The surface covered by the binder was a mostly helical face of an acyl carrier protein from Sphingomonadaceae, where a strip of hydrophobic side chains ran between polar and charged ones. The binder was an 80-residue miniprotein that met this face with its first and fourth helices. All structures were computed, and every statement about binding rests on a prediction for the modelled interface rather than on a measurement.

Target sequence: MEQSRAAILETIQGIVESVLGVPGVAMTEDTTAQDVDGWDSLTHVQIIVAIEQHYNIRFSFSEVAQLENAGSLIDAVLRHTGG

Starting binder sequence: SSEALREELAELAYEVRDVFEDGEEDAFIEEFEKILRKHGVDERKIREAKRKIRELFEDEGLNVEEIINAIIEIIRKLLQ

Predicted complex (target, then binder):
């Protein structure tokens, strides 16, 4: 089953909330790490790894380095899941 | 500089899955040490961090995600 962008965003939001230990992180595709309290370079790695675990995928280093916002993260997930 | 150190260590921590799968644990620890020394981290703190990381790699009860998270906690304590 293919995932919609809205469904992927919802999953990412839940992972971010879980890693950061906060409820109600309202995200859009334009949301950057700087927009979210507690999202720093270290929690960024935890979030990326949790996303990889959830979808059973592996991002390349280049893909991770090119992430700019939640939209680019959705793009990366879709590239690996055939969306 | 503290931001730069954090970012370099975060990039290294992300590579742990490759390191673990390829048996490159010693090379990982050497690069971790090199980064810390480059940024002037105290040698006692470097030795302690290396010991903890080696113990994580030797713990057969941990999966890769658990090891990555544990390394991130070691990094957080170093940066305090």
């Amino acid at each position: 089953m293919e995932q919609s962008r809205a469904a992927i965003l919802e999953t990412i939001q839940g992972i971010v909330e879980s890693v950061l230990g906060v409820p109600g992180v309202a995200m859009t595709e334009d949301t950057t790490a700087q927009d979210v309290d507690g999202w720093d370079s270290l929690t960024h790695v935890q979030i990326i790894v949790a996303i990889e675990q959830h979808y059973n995928i592996r991002f390349s280093f280049s893909e991770v380095a090119q992430l700019e916002n939640a939209g680019s993260l959705i793009d990366a997930v879709l590239r690996h899941t055939g969306g | 500089s503290s931001e730069a150190l954090r970012e370099e260590l975060a990039e290294l921590a992300y590579e742990v899955r490759d390191v673990f799968e390829d048996g490159e644990e010693d090379a990982f620890i050497e690069e971790f040490e090199k980064i810390l020394r480059k940024h002037g981290v105290d040698e006692r703190k470097i030795r302690e961090a290396k010991r903890k990381i080696r113990e994580l790699f030797e713990d057969e009860g941990l999966n890769v995600e658990e090891i990555i998270n544990a390394i991130i906690e070691i990094i957080r304590k170093l940066l305090q």

All edits were made in the binder. Each mutant was compared with the parent sequence, meaning the best design up to that point.

The first mutant carried I72V in helix 4, where the isoleucine had rested against target L42, V45 and Q46. The edit was predicted to boost binding. The valine kept target L42 and Q46 but no longer reached V45. Across the interface, binder Y14 gained target F61, and binder R17 packed against target E52 and hydrogen-bonded to the backbone of F59, although binder R76 lost its hydrogen bond to target Q46. The shorter side chain may have let helix 1 settle more closely. I72V entered the parent sequence.

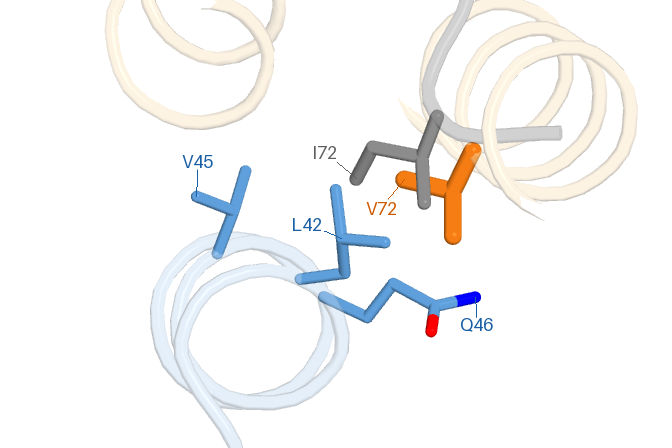
I72V is shown with the old side chain in gray, the new one in orange, and target L42, V45 and Q46 in blue. In every panel, a dashed line is a polar contact in that particular model; the text follows the consensus of the predictions, so the two can differ.

A10P replaced a helix 1 alanine that lay against target S41 and L42. Binding was predicted to diminish sharply. The proline only grazed target V45, while binder R6 lost target L42 and binder Y14 lost target V49. Proline cannot donate a backbone hydrogen bond and probably distorted the helix.

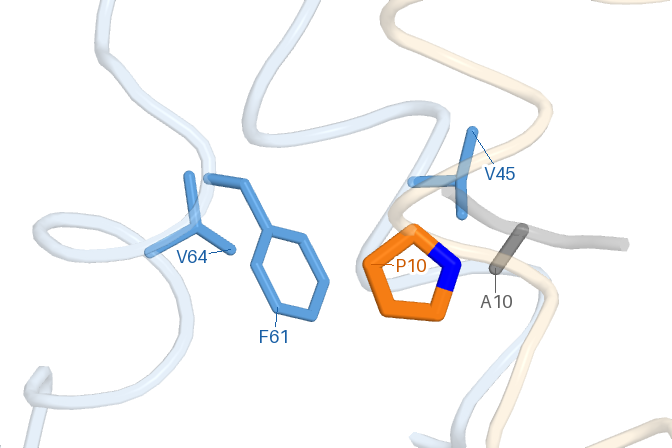
A10P is shown near target V45, F61 and V64, with the old binder laid onto the new pose.

Y14M, D18A and V72L were made together. In helix 1, Y14 had contacted target V45, I48, V49, F61 and V64 and hydrogen-bonded to E52, and D18 had formed a salt bridge with target R58; V72 had touched target L42 and Q46. The combination was predicted to diminish binding. The methionine retained only target V45, I48 and V64, the alanine had no lasting contact, and the leucine added target V45. Losing the aromatic ring or the salt bridge could explain the result, but no edit was isolated.

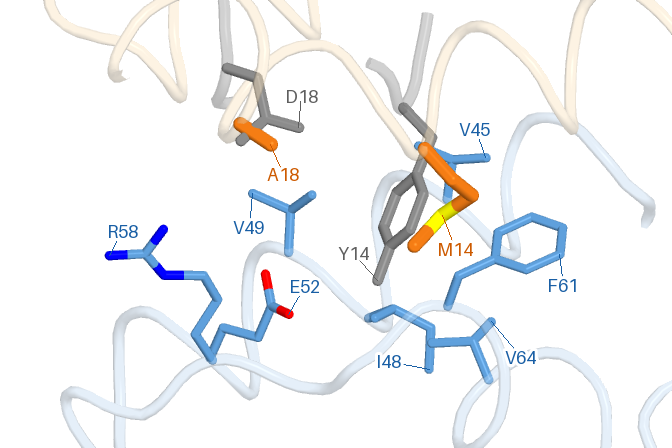
Y14M and D18A are shown with target V45, I48, V49, E52, R58, F61 and V64.

R17H changed a helix 1 arginine that formed a salt bridge with target E52, hydrogen-bonded to the backbone of F59 and lay against the like-charged R58. The model predicted that this edit would diminish binding. Histidine still touched target R58, but offered E52 only a hydrogen bond and no longer bonded to F59. Being shorter and mostly uncharged, it was probably a poorer partner for the glutamate.

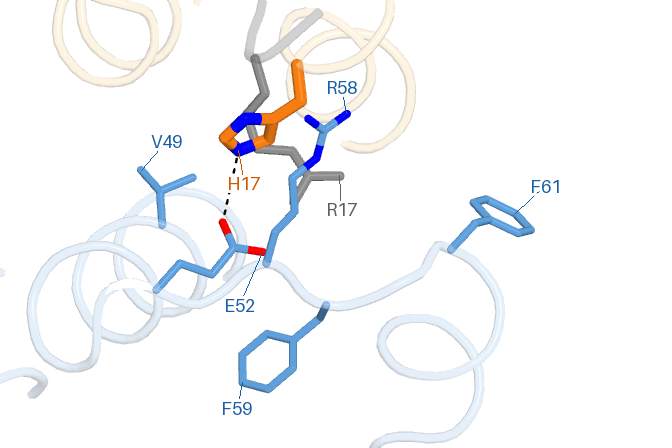
R17H is shown with target V49, E52, R58, F59 and F61.

In helix 4, E65L replaced a glutamate lying across target V49, A50 and Q53. Predicted binding was essentially unchanged, and the edit was not kept. Leucine touched the same residues, which suggests that the carbon chain of the glutamate already supplied much of the useful packing.

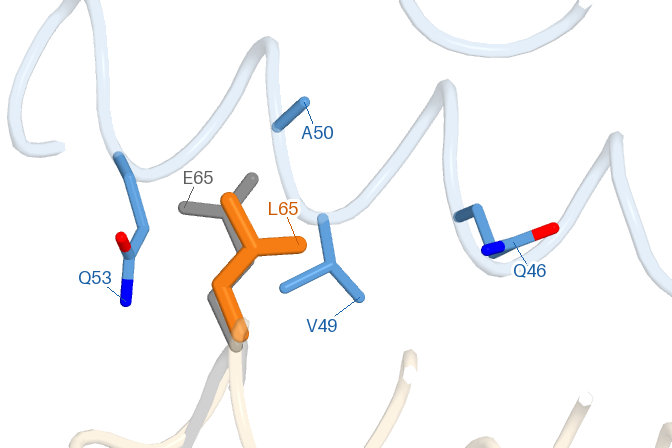
E65L is shown with target Q46, V49, A50 and Q53.

A10T put threonine in place of the alanine beside target S41 and L42. A boost in binding was predicted. The threonine touched only target S41. Binder R6 traded its packing on target L42 for a hydrogen bond to S41, binder R17 reached target V49 and binder V64 reached target Q53, while binder Y14 lost target V49 and its bond to E52. A small polar side chain may suit the neighbouring serine, although these mixed changes gave no single explanation. A10T was carried forward.

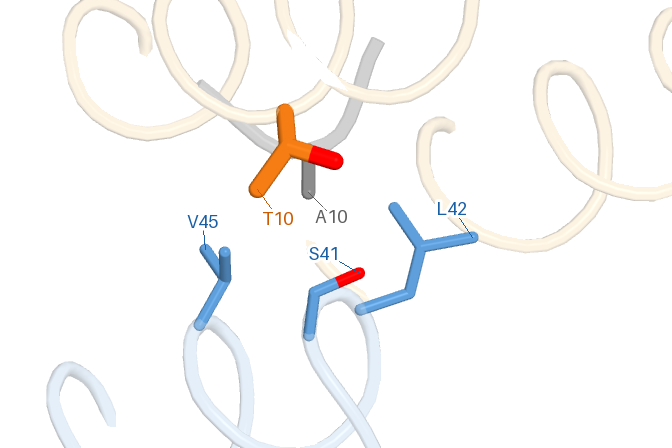
A10T is shown with target S41, L42 and V45.

The next mutant combined R17W, E21Y and E65P. R17 had engaged target V49, E52, R58 and F59, E21 in helix 1 had formed a salt bridge with target R58, and E65 had touched target A50. These edits were predicted to diminish binding greatly. No reliable pose emerged, so new contacts could not be assigned. The removal of charge pairs and a proline in helix 4 were both plausible causes.

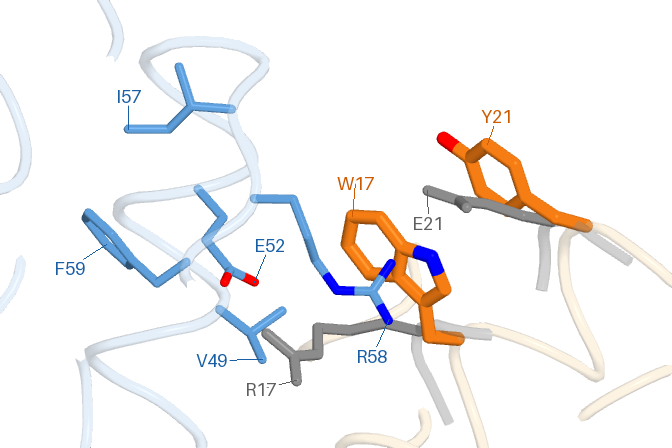
R17W and E21Y are shown near target V49, E52, I57, R58 and F59, with the mutant laid onto the earlier design's pose.

Y14L altered the tyrosine that now sat on target V45, I48 and V64. This edit was predicted to diminish binding. Leucine touched target F61 and V64 but lost V45 and I48. Hydrophobic character alone appeared insufficient, probably because this patch called for the reach and breadth of a ring.

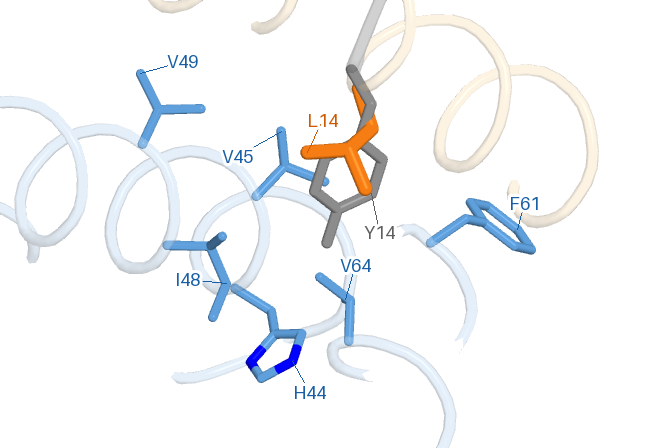
Y14L is shown with target H44, V45, I48, V49, F61 and V64.

T10Q lengthened the side chain that rested on target S41. The prediction was for strongly diminished binding. Glutamine nevertheless kept that contact, hydrogen-bonded to the backbone of target S41 and reached V45. The added contacts did not explain the decline; a long, flexible side chain may have been costly to fit where the helix passed close to the target.

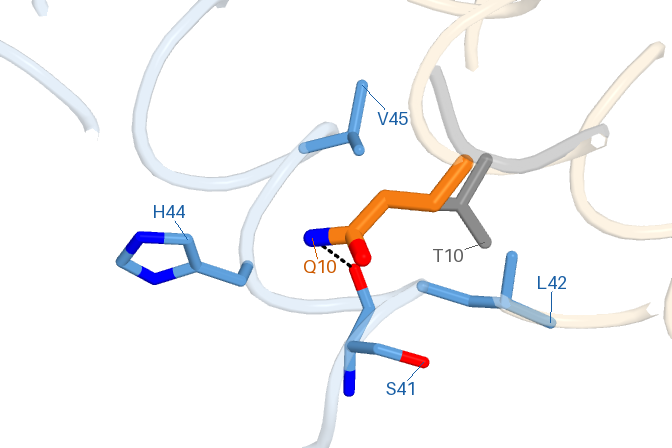
T10Q is shown with target S41, L42, H44 and V45.

R6H, Y14M and N69H were introduced at once. R6 in helix 1 had hydrogen-bonded to target S41, Y14 had covered target V45, I48 and V64, and N69 in helix 4 had hydrogen-bonded to target Q46. Together they were predicted to diminish binding severely. The model could not place this mutant with confidence. Disturbing polar contacts on both helices along with the central ring may have been too much, but the effects could not be separated.

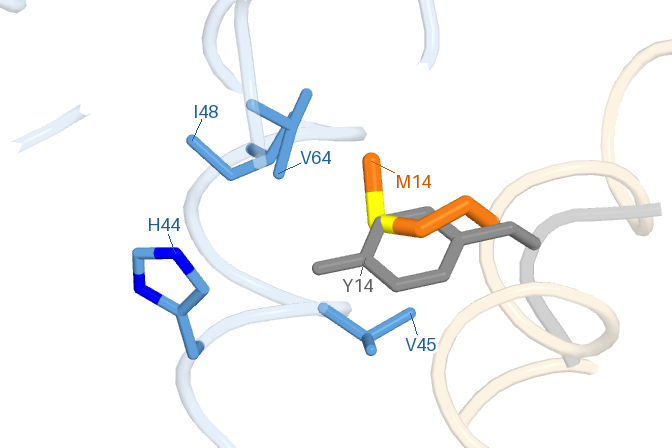
Y14M is shown with target H44, V45, I48 and V64.

Another mutant carried R6M, D18E and F20L, all in helix 1. R6 had bonded to target S41 and D18 had paired with target R58, whereas F20 had no consistent target contact. Predicted binding diminished markedly. The pose was again uncertain. Methionine cannot match the hydrogen bonding of arginine, glutamate shifts the charge outward, and F20L might have altered the binder's own packing, so the cause remained open.

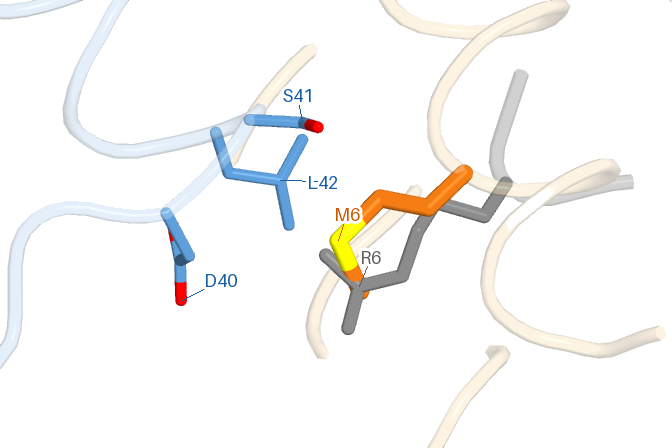
R6M is shown with target D40, S41 and L42.

R6L on its own replaced the arginine that hydrogen-bonded to target S41. It was predicted to diminish binding. Leucine lay against target L42 instead, and binder I68 lost target V45. Nonpolar packing apparently did not compensate for a long, charged hydrogen-bond donor next to target D40 and S41.

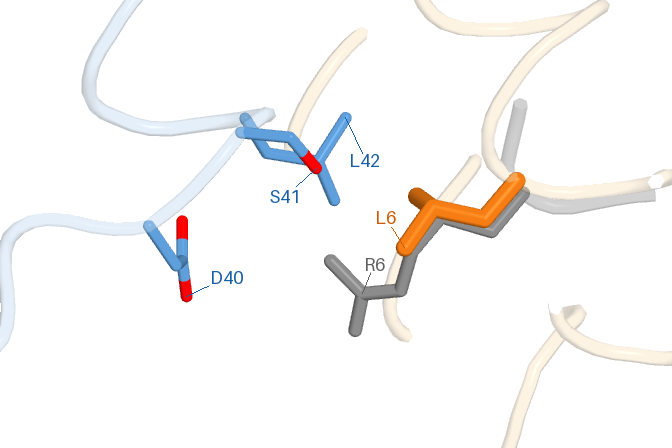
R6L is shown with target D40, S41 and L42.

R6K, E7A and T10G changed neighbouring positions in helix 1. R6 and T10 had both contacted target S41, while E7 had no stable partner on the target. Diminished binding was predicted for the set. Lysine formed a salt bridge with target D40 and touched L42, but the alanine and glycine only brushed the surface. Binder Y14 regained target V49 and E52, while binder V64 and E65 lost target Q53 and A50, respectively. Glycine may have loosened the helix, although its share of the effect was unknown.

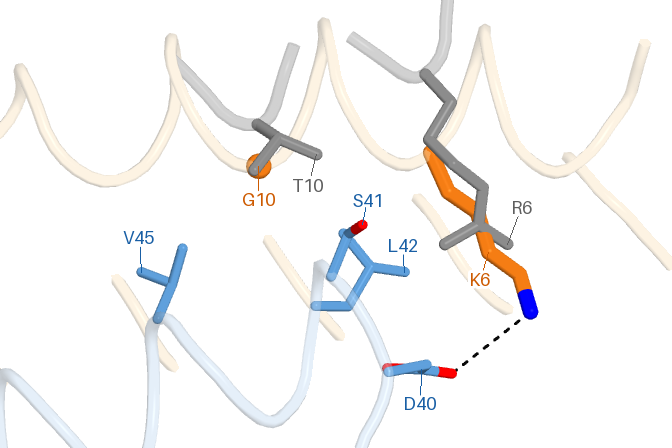
R6K and T10G are shown with target D40, S41, L42 and V45.

R17E, E65R and R76W each changed a charge. R17 had paired with target E52 among its other contacts, E65 had touched target A50, and R76 in helix 4 had formed a salt bridge with target D40 while resting on L42. The mutant was predicted to diminish binding by a wide margin, and no dependable pose was found. Placing an acid opposite target E52 and removing a partner of D40 probably worked against the target's charge pattern.

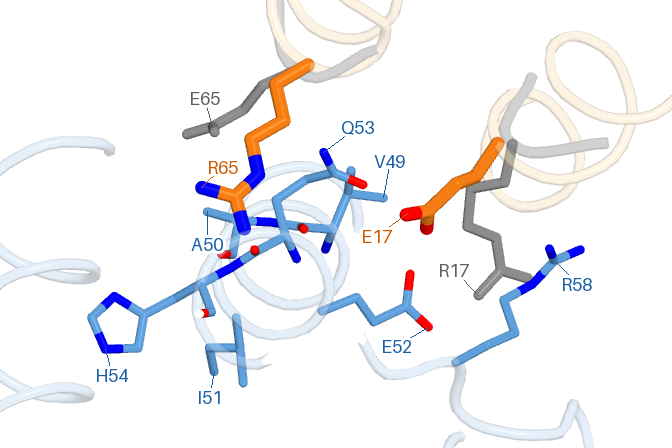
R17E and E65R are shown near target V49, A50, E52, Q53 and R58, with the mutant laid onto the earlier design's pose.

A13L, R47E and E65L were combined next. A13 in helix 1 had only just reached target V45, R47 in helix 3 had no regular target contact, and E65 had touched target A50. These edits were predicted to boost binding. L13 packed against target V45, L65 covered target V49 and A50, and E47 stayed clear of the interface. Binder Y14, R17 and I68 lost contacts with target I48, F59 and V45, respectively. Because E65L had been neutral in an earlier parent sequence, fuller coverage of target V45 by L13 was a plausible reason, but it was not tested alone. All three edits joined the parent sequence.

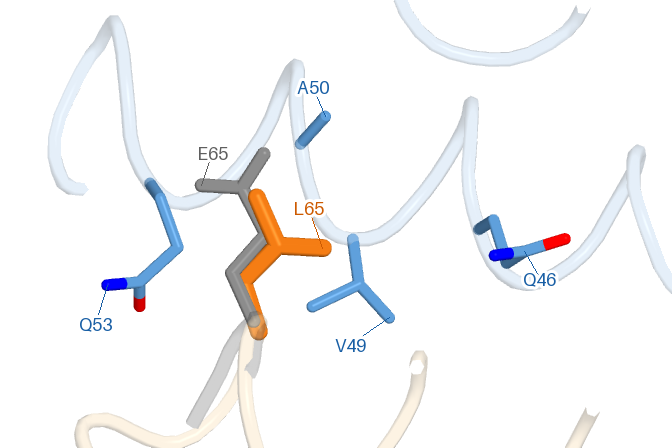
E65L is shown alongside target Q46, V49, A50 and Q53.

T10L, L65F and N69R enlarged the side chains that had touched target S41, touched V49 and A50, and hydrogen-bonded to Q46, respectively. A steep drop in binding was predicted. L10 added target L42 and F65 added target Q53, but R69 merely grazed target V19 and Q46, without the hydrogen bond. That loss may have contributed, as may bulk at binder position 10, in line with T10Q.

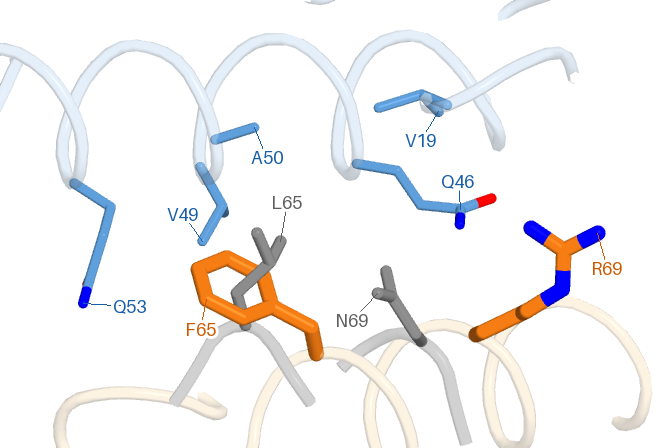
L65F and N69R are shown with target V19, Q46, V49, A50 and Q53.

E15T changed a helix 1 glutamate with no persistent target contact. The edit was predicted to diminish binding substantially. Threonine made no lasting contact either, but binder R17 lost its packing on target V49 and E52 and bonded to the backbone of I57, and binder V64 lost target Q53. The effect was presumably indirect, perhaps through the weaker helix preference of threonine, and the contacts did not account for its size.

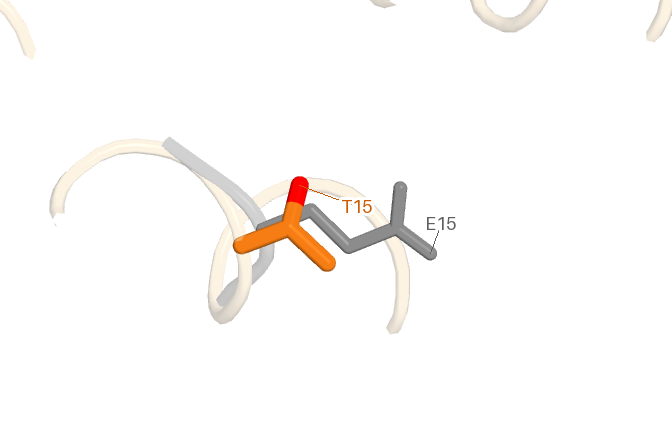
E15T is shown, with no target residue near enough to be drawn.

N63D replaced a loop asparagine that had no steady partner on the target. It was predicted to leave binding about where it was. The aspartate hydrogen-bonded to target Q53 while binder V64 lost that same residue, so the changes may have cancelled. The edit was not adopted.

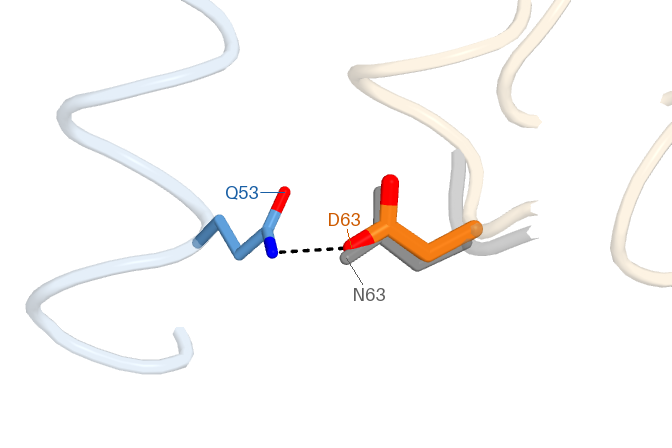
N63D is shown with target Q53.

The best design overall carried A10T, A13L, R47E, E65L and I72V. Its interface was modelled with confidence, and it was predicted to bind far better than the starting design.

Final binder sequence: SSEALREELTELLYEVRDVFEDGEEDAFIEEFEKILRKHGVDERKIEEAKRKIRELFEDEGLNVLEIINAIVEIIRKLLQ

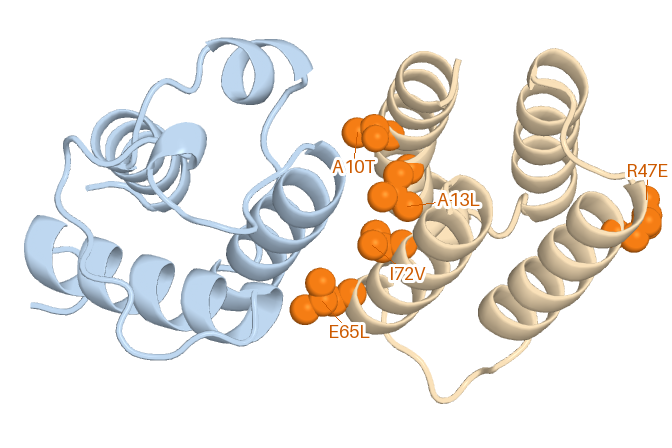
The final complex is shown with the target in pale blue, the binder in pale orange, and the side chains that differ from the start as orange spheres.

The predictions favored a binder that covered the target's hydrophobic strip with side chains of well-matched size. Binder L13 and the aromatic Y14 covered target V45, with Y14 extending to target V64. Binder L65 and I68 covered target V49, and binder V72 and I75 covered target L42. Valine was preferred to isoleucine at binder position 72, and the compact threonine did best at position 10, beside target S41.

Around that strip, the favored design complemented the target's polar groups. Binder R6 and R76 paired with target D40, binder R17 with target E52, and binder D18 and E21 with target R58, while binder N69 hydrogen-bonded to target Q46. Single edits supported arginine at positions 6 and 17; the other pairings were changed only in combinations. The predictions argued against proline in the contacting helices, long side chains at position 10, loss of the ring at position 14 and removal of the charge pairs. They also cautioned against treating helix positions outside the interface, such as binder E15, as free to change, or assuming that an added contact would improve binding.